Fitting a helical minibinder to a surface of strands

A surface made of beta strands poses an awkward chemical problem when it mixes greasy and polar side chains. A binder has to cover the leucine and alanine without leaving the neighboring arginine, aspartate and serine cut off from water and short of partners. The target here, a DUF3617 domain-containing protein from Sphingomicrobium, presents such a surface to two helices of a 69-residue minibinder. None of these binders has been made or assayed; all structures and binding effects are predictions.

Target sequence: MKRMMIVLAGLGVAACDGAPAPASEENAPKQKAELLEPGLYEVSVTVDKLASADGAEPATPLEAGQELTKQVCVASEGISTPALYAEGDDDCALRNPYVRPGRFQSDLRCTRSGVSGQVNLSANGTYEAESFETDVRTLTALASTGDYAMSRTVTGRRVGDCPTEGDESAG

Starting binder: QNKEQFRNLFRGAAGQVRKLPKERQIRLVKAYAEVFLDLDDPEDRRFLDFLLDSIEKNGGNFDFDAFDQ

In silico complex, binder last:
Amino acid sequence: MKRMMIVLAGLGVAACDGAPAPASEENAPKQKAELLEPGLYEVSVTVDKLASADGAEPATPLEAGQELTKQVCVASEGISTPALYAEGDDDCALRNPYVRPGRFQSDLRCTRSGVSGQVNLSANGTYEAESFETDVRTLTALASTGDYAMSRTVTGRRVGDCPTEGDESAG
Amino acid sequence: QNKEQFRNLFRGAAGQVRKLPKERQIRLVKAYAEVFLDLDDPEDRRFLDFLLDSIEKNGGNFDFDAFDQ
């Protein structure tokens, strides 16, 4: 009795890459299925709009239409890394973040060195494994003059590994 | 459509805004509207009217839950 051998030649794609792991997360927390991958990001910022909110000069060196870049080390927090959205060296913390696969929304509350008051941000956008694009809206509430409203487009892409010093409150 | 986001931005600042003199509150709302609202959108116009009415009628107390009803 001959056994029929079904030798179907593998066709192009030989290595069947790992299928998605079965999520055994029956009671897993509401963790999102994906994060923005850790690494060093080149972050591009465009100042779309800027207006004085008290009639004085805005308390920012930025100007409407300005474009700038920075590098930010993203750790395991992924898209929830405050330094992605911070203006300058502001110290920001997320408030009530909402993260879904590929989607991000959060408020941020920031403090600026040497300045009394608050810089309030709202960040909203999308991300993939190695890139993101967000709108970041700023409304200040400073103790001094110079309050402003600002809109920025903040995008980024992964360009490598973080330096060995790791994370950075420094920015 | 995510109109909740720019309401949340103002909501985060509202406690500080209500401490300002009335004319500064109005300037801040106008700057907010200039930068974040599209006044061709009726919902954005309704929100701007709500903010200005809150300053005029409620002393800068902004009832965002009531706005959404």
């Amino acid at each position: 009795m001959k056994r029929m051998m079904i030798v179907l030649a593998g066709l192009g794609v030989a290595a069947c890459d790992g299928a998605p792991a079965p999520a055994s997360e029956e009671n897993a927390p509401k963790q999102k299925a994906e994060l923005l991958e850790p690494g060093l990001y080149e972050v591009s910022v465009t100042v779309d709009k800027l207006a004085s909110a008290d009639g004085a000069e805005p308390a920012t060196p930025l100007e409407a239409g300005q474009e700038l870049t920075k590098q930010v080390c993203v750790a395991s927090e992924g898209i929830s890394t405050p330094a992605l959205y911070a203006e300058g060296d502001d110290d920001c913390a997320l408030r009530n973040p909402y993260v879904r696969p590929g989607r991000f929304q959060s408020d941020l509350r920031c403090t600026r060195s040497g300045v009394s008051g608050q810089v309030n941000l709202s960040a909203n956008g999308t991300y993939e494994a190695e890139s993101f694009e967000t709108d970041v809206r700023t409304l200040t509430a400073l103790a001094s003059t110079g309050d402003y409203a600002m809109s920025r487009t903040v995008t980024g892409r992964r360009v490598g590994d973080c330096p060995t010093e790791g994370d950075e409150s420094a920015g | 459509q995510n109109k909740e986001q720019f309401r949340n931005l103002f909501r985060g600042a509202a406690g500080q805004v209500r401490k300002l003199p009335k004319e500064r509150q109005i300037r801040l709302v106008k700057a907010y509207a200039e930068v974040f609202l599209d006044l061709d959108d009726p919902e954005d116009r309704r929100f701007l009217d709500f903010l200005l009415d809150s300053i005029e009628k409620n002393g800068g107390n902004f009832d965002f839950d009531a706005f959404d009803q």

Each variant is built on the baseline, the best design so far, and compared with it. Edits always refer to the binder.

What does Leu9Gln do in helix 1? Prediction: a large loss of affinity. The leucine lies against the target's Asn120, Leu121, Ser122, Arg137 and Leu139. With glutamine, the binder cannot be placed reliably, so there are no new contacts to read. A plausible reading is that this sheltered position suits a hydrocarbon better than an amide that needs hydrogen bonds.

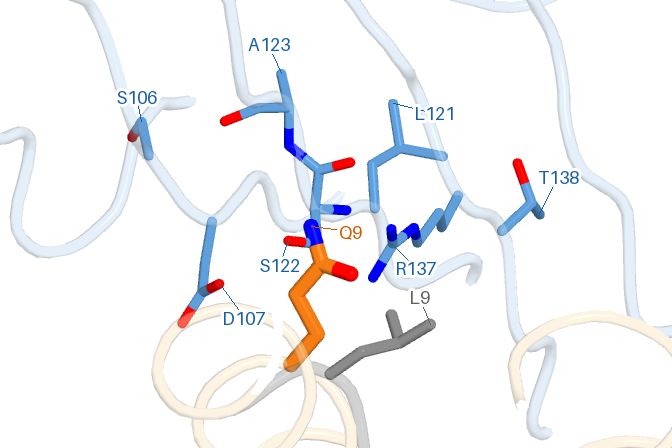
Leu9Gln, overlaid on the earlier pose near target Leu121, Ser122 and Arg137, with the old side chain gray, the new one orange and target residues blue. Each close-up shows one of several predicted models, with close polar atoms joined by dashes; the text counts only contacts that most of the models share.

How does Gly12Asn/Val35Asp, with an edit in each helix, fare? Prediction: affinity is much lower. Binder Gly12 has no consistent partner, while Val35 rests on the target's Lys49, Ala51, Ala149, Met150 and Ser151. The variant has no trustworthy bound structure. Burying a carboxylate on that largely nonpolar patch could be costly, but this pair alone cannot assign the blame.

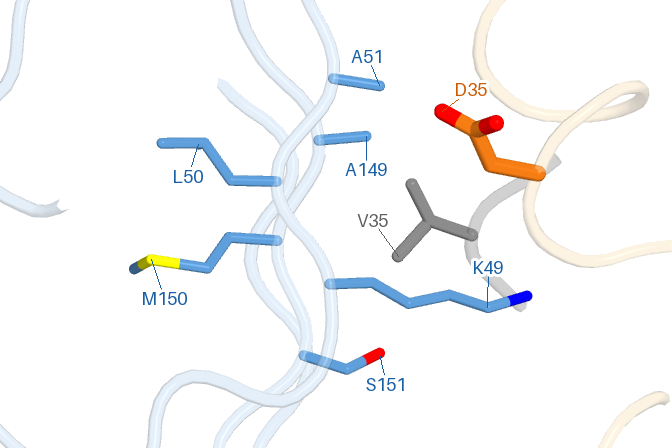
Val35Asp beside target Lys49, Ala51, Ala149 and Met150.

What if helix 2 carries smaller hydrophobic residues, as in Leu28Val/Phe36Leu? Prediction: a loss. Binder Val28 still touches target Ala53, but gives up leucine's backbone hydrogen bond to it and the contact with target Leu139. Binder Leu36 stays against target Arg137, adds a backbone hydrogen bond there, and trades Ala149 and Met150 for Leu139. The smaller side chains may fill the interface less well, though either could be responsible.

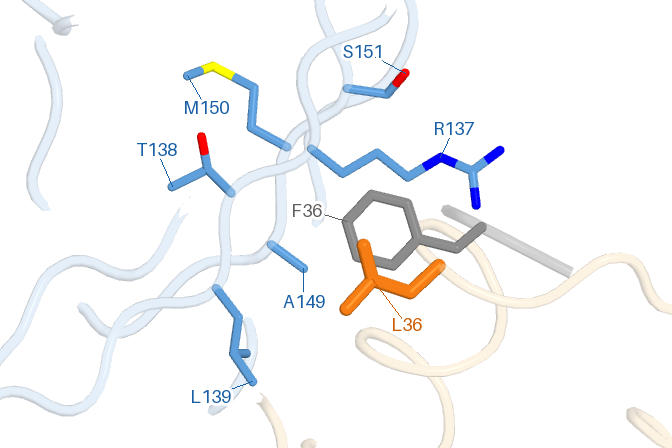
Phe36Leu with target Arg137, Leu139, Ala149 and Met150.

Does the extra methylene of Asn8Gln matter in helix 1? Prediction: affinity is lower. The asparagine has no lasting contact, whereas glutamine reaches far enough to hydrogen bond with target Gln105 and Asp107. Meanwhile, binder Gln5 stops resting against target Gln105. The new bonds may not repay the cost of displacing water and disturbing a neighbor. The starting design remains the baseline.

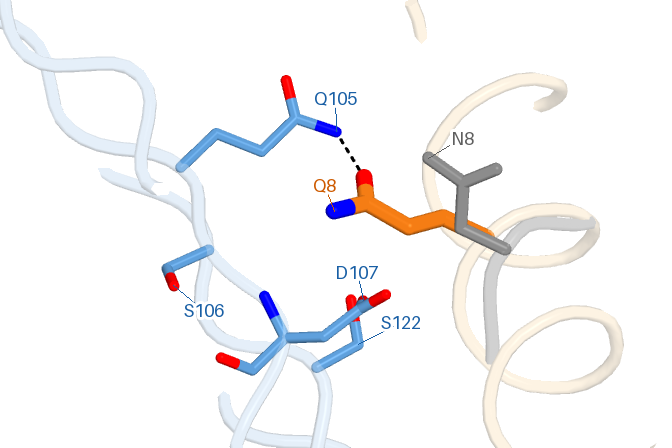
Asn8Gln near target Gln105 and Asp107.

What comes of placing a ring in helix 2 with Leu28Phe? Prediction: a gain in affinity. Phenylalanine keeps leucine's backbone hydrogen bond to target Ala53 and its contacts with Ala53 and Leu139, and extends to Asp147. Binder Phe36 also meets target Leu139, although binder Arg24 loses its salt bridge to target Asp147. The broad ring probably covers this patch more fully. Leu28Phe is carried forward.

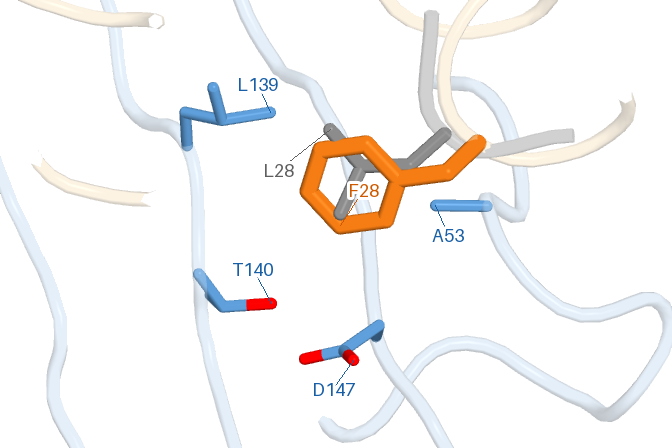
Leu28Phe among target Ala53, Leu139 and Asp147.

How does Gly12Asn behave by itself? Prediction: affinity is higher, and the edit joins the baseline. Glycine only grazes target Gln118 and Asn120, and asparagine only grazes Asp107 and Asn120, so the contacts do not explain the result. Replacing a flexible glycine may steady helix 1. The outcome also points to Val35Asp as the trouble in the earlier pair, although the baseline has since changed.

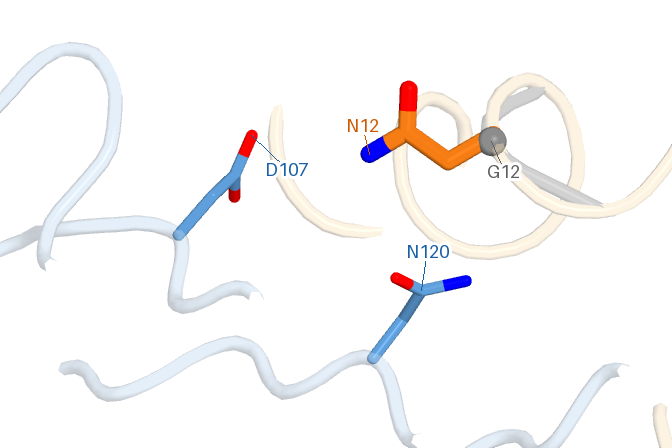
Gly12Asn near target Asp107 and Asn120.

What happens with Gln16Tyr, farther along helix 1? Prediction: the edit brings a gain. Glutamine touches just target Ala141. Tyrosine lies against the target's Ala141, Leu142 and Asp147, hydrogen bonding to the Leu142 backbone and to Asp147. Binder Arg24 also recovers its salt bridge to target Asp147. A rigid ring tipped with a hydroxyl seems well matched to a nonpolar patch with polar groups at its rim. The baseline takes on Tyr16.

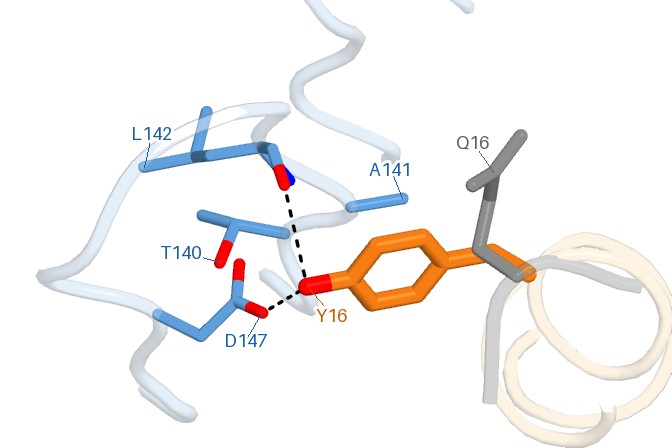
Gln16Tyr with target Ala141, Leu142 and Asp147.

What does the added hydroxyl of Phe10Tyr do in helix 1? Prediction: affinity is far lower. Phenylalanine merely brushes target Leu139, and tyrosine has no stable target contact. Elsewhere some contacts appear, but binder Phe28 loses its backbone bond to target Ala53, and binder Phe36 leaves target Leu139. The effect looks indirect: the hydroxyl may upset how the binder's helices fit together. Phe10 stays.

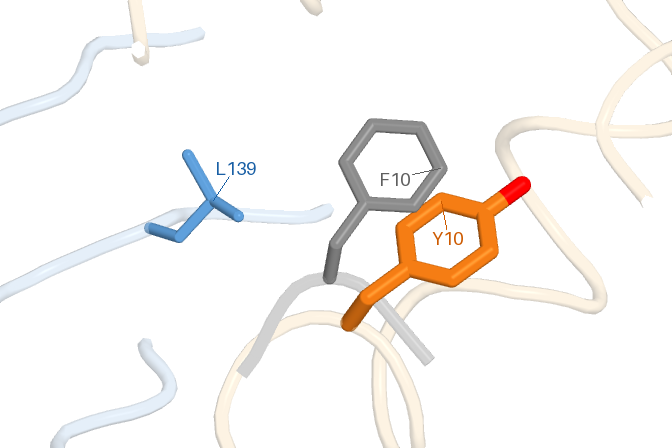
Phe10Tyr and target Leu139.

How does Gln5Tyr fare near the start of helix 1? Prediction: affinity is about unchanged. Glutamine touches target Gln105 and Ser122 and hydrogen bonds to Ser122 and the Ala123 backbone. Tyrosine retains only the Gln105 contact, while binder Asn12 gains a hydrogen bond to target Asp107. The changes may roughly cancel, and the baseline keeps Gln5.

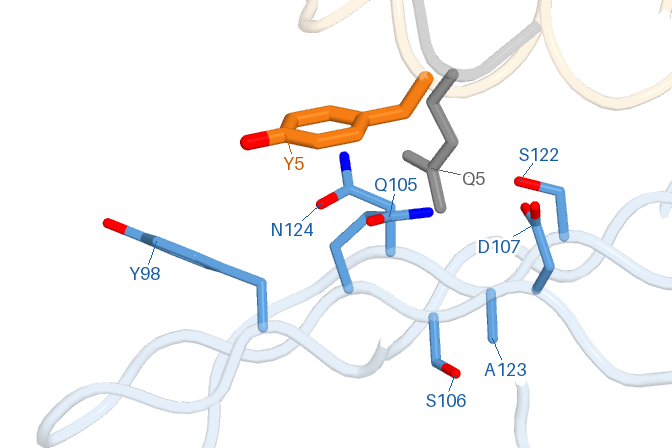
Gln5Tyr beside target Gln105, Ser122 and Ala123.

What if one helix 1 residue shrinks and another grows, as in Leu9Val/Ala13Val? Prediction: a gain, and both edits are carried forward. Of leucine's broad footprint, binder Val9 keeps only target Leu139. Binder Val13 settles on target Ala141, where the alanine only skims Leu139. Binder Gln5 adds hydrogen bonds to target Asp107 and Asn124, while binder Val35 leaves target Lys49 and Ala51. Redistributing the bulk may seat the helix better, but neither edit can be credited alone.

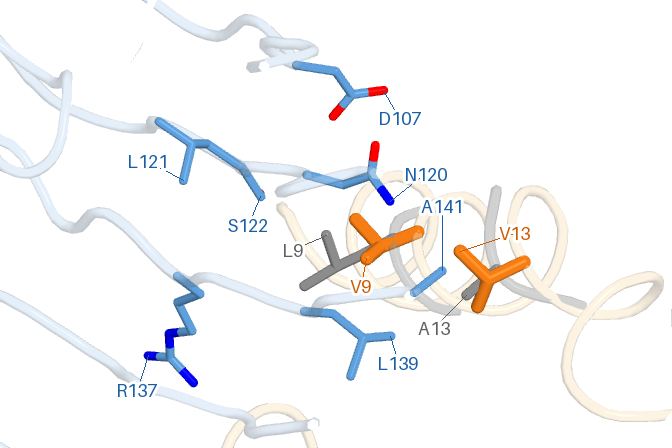
Leu9Val/Ala13Val with target Asn120, Ser122, Leu139 and Ala141.

What is the effect of Arg27Asn/Phe28Met in helix 2? Prediction: a large loss. Arginine leans on target Asp54, whereas asparagine hardly reaches Ala53. Methionine still meets target Ala53 and Leu139, but lacks phenylalanine's Asp147 contact and backbone bond to Ala53. Both edits appear to loosen the hold on the target loop carrying Ala53 and Asp54, and their shares cannot be separated here.

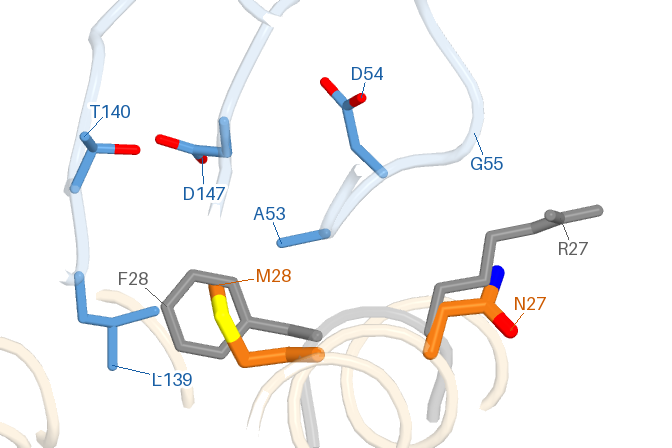
Arg27Asn/Phe28Met near target Ala53, Asp54, Leu139 and Asp147.

And what does Phe28Met do alone? Prediction: affinity is much lower, even with binder Arg27 in place. Methionine makes only glancing contact with target Ala53, Thr140 and Asp147, in place of the ring's close fit. Far along the interface, binder Gln5 loses hydrogen bonds to target Gln105 and the Ser106 backbone. Being hydrophobic is apparently not enough here; a flat, rigid shape may help position the whole binder.

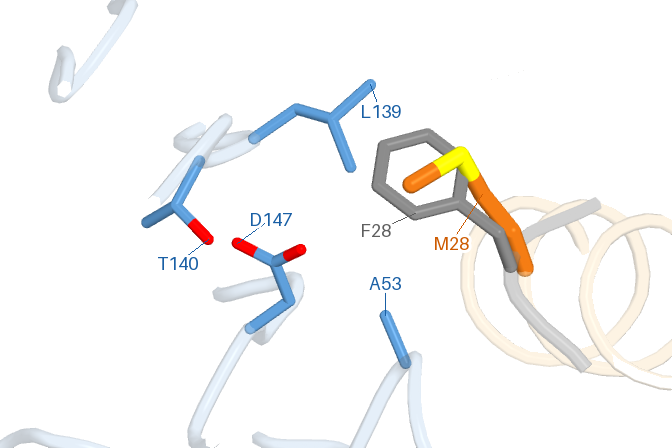
Phe28Met among target Ala53, Leu139, Thr140 and Asp147.

How does a polar residue fare there, with Phe28Gln? Prediction: the loss is large. Glutamine touches target Ala53 and Asp147 and even hydrogen bonds to Asp147, but the Leu139 contact and the backbone bond to Ala53 are gone. Binder Gln5 again loses bonds. A new polar link seems a poor exchange for the ring's coverage, so Phe28 remains.

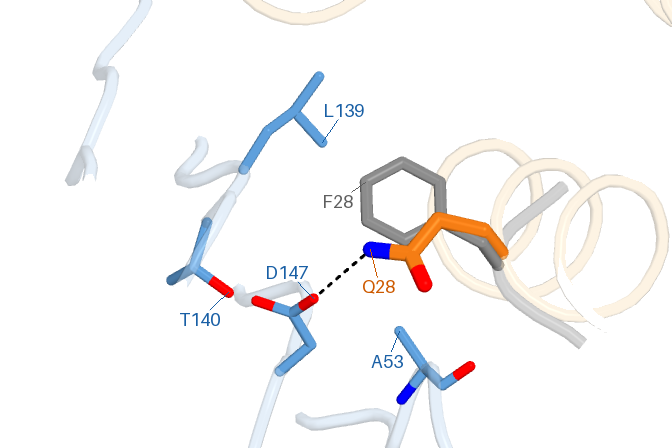
Phe28Gln with target Ala53, Leu139 and Asp147.

What follows from Phe36Gln, later in helix 2? Prediction: affinity falls sharply. In this baseline the phenylalanine spans the target's Arg137, Thr138 and Leu139, while glutamine reaches only Arg137. Binder Gln5 also loses hydrogen bonds to target Gln105, Asp107 and the Ser106 backbone. A ring can lie along both an arginine and a leucine, which a small amide probably cannot match.

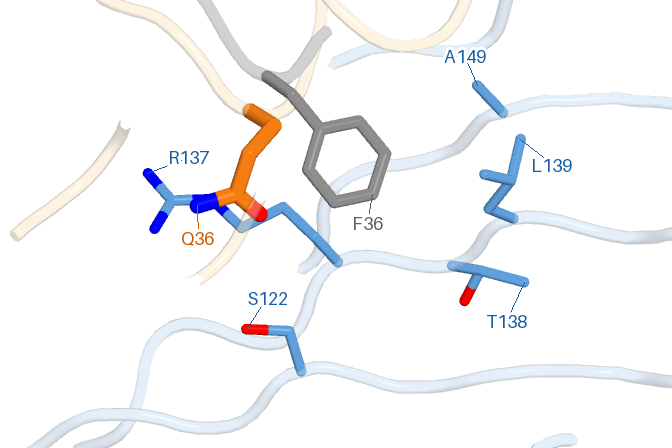
Phe36Gln beside target Arg137, Thr138 and Leu139.

What does a positive charge do in helix 1, with Tyr16Arg? Prediction: a large loss. Arginine could in principle pair with target Asp147, but no salt bridge appears. It touches only target Ala141, and tyrosine's hydrogen bonds to Asp147 and the Leu142 backbone vanish. Precise placement of the hydroxyl likely matters more here than complementary charge.

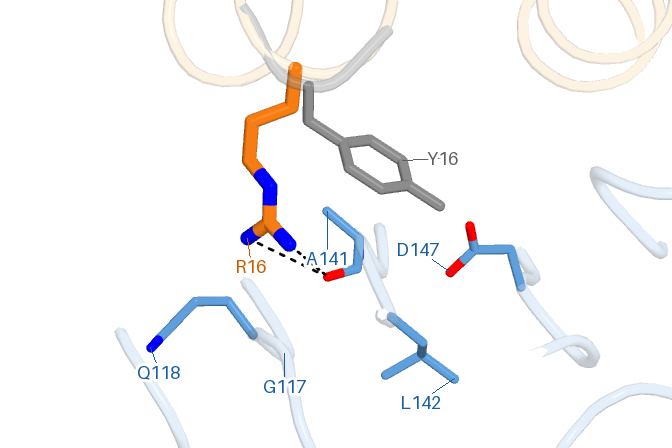
Tyr16Arg near target Ala141, Leu142 and Asp147.

What about a negative charge in helix 2, with Phe36Asp? Prediction: affinity is lower. Aspartate forms a salt bridge with target Arg137 but gives up the ring's contacts with Thr138 and Leu139, and binder Gln5 sheds hydrogen bonds. The predicted loss is smaller than with glutamine, which suggests that the charge pair repays part of the cost of removing the ring. The baseline keeps Phe36.

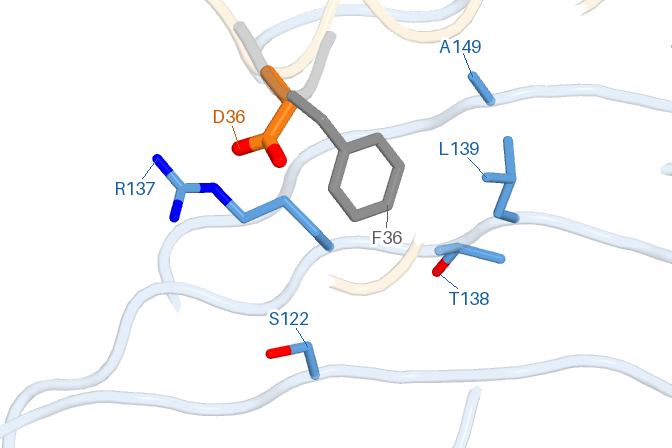
Phe36Asp with target Arg137, Thr138 and Leu139.

How does helix 1 respond to Gln5Arg? Prediction: a loss. By now the glutamine hydrogen bonds to the target's Gln105, Asp107, Ser122 and Asn124, plus the backbones of Ser106 and Ala123. Arginine still bonds to Ser122 and finds a salt bridge with target Asp135, but abandons most of that network and sits close to the positive target Arg137. Lost bonds and repulsion probably outweigh the new pairing.

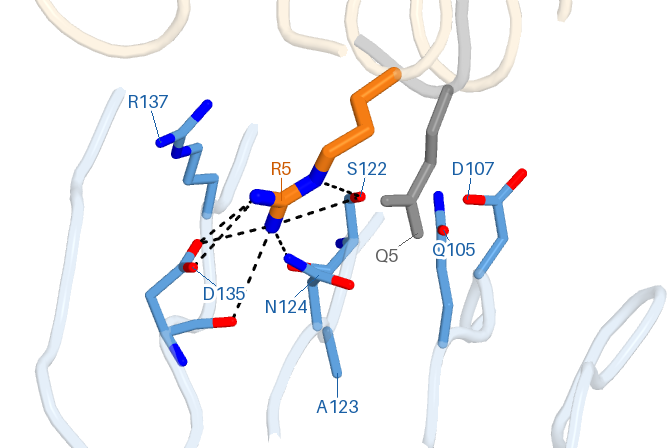
Gln5Arg among target Gln105, Ser122, Asp135 and Arg137.

What does Ala31Thr change in helix 2? Prediction: affinity stays about level. Threonine preserves alanine's contacts with target Ala51 and Ala53 and adds a hydrogen bond to the Ser52 backbone, while binder Phe28 loses its backbone bond to target Ala53. This looks like an even trade, and Ala31 is retained.

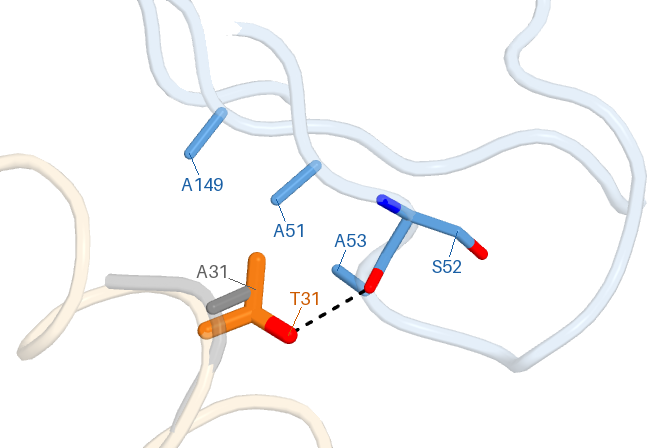
Ala31Thr beside target Ala51, Ser52 and Ala53.

The best design overall is Leu9Val/Gly12Asn/Ala13Val/Gln16Tyr/Leu28Phe. Its predicted affinity is far higher than that of the starting binder, and its interface is modelled with confidence.

Final binder: QNKEQFRNVFRNVAGYVRKLPKERQIRFVKAYAEVFLDLDDPEDRRFLDFLLDSIEKNGGNFDFDAFDQ

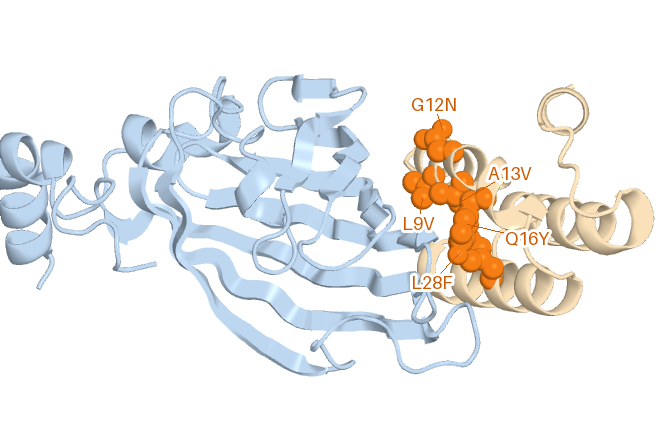
The whole final complex, with the target pale blue, the binder pale orange and the side chains that differ from the start as orange spheres.

For this target, the predictions favor aromatic rings supported by compact nonpolar residues. Binder Phe28 bridges target Ala53, Leu139 and Asp147, and binder Phe36 covers the strand from target Arg137 to Leu139. Binder Tyr16 lies over target Ala141 while bonding to Asp147 and the Leu142 backbone. Valines at binder positions 9 and 13 are favored as a pair, and position 35 appears to prefer staying nonpolar. At the polar end of the site, binder Gln5 supplies neutral hydrogen bonding, though tyrosine does about as well on an earlier baseline. The binder's Phe10 and Asn12 are favored despite little direct contact.

The predictions argue against a polar residue at binder position 9, a longer amide at 8, a hydroxyl on the ring at 10, arginine at 5 or 16, and giving up the rings at 28 or 36. They favor a new hydrogen bond or salt bridge when it comes with close nonpolar contact, and offer little reward for one gained at the expense of the existing fit.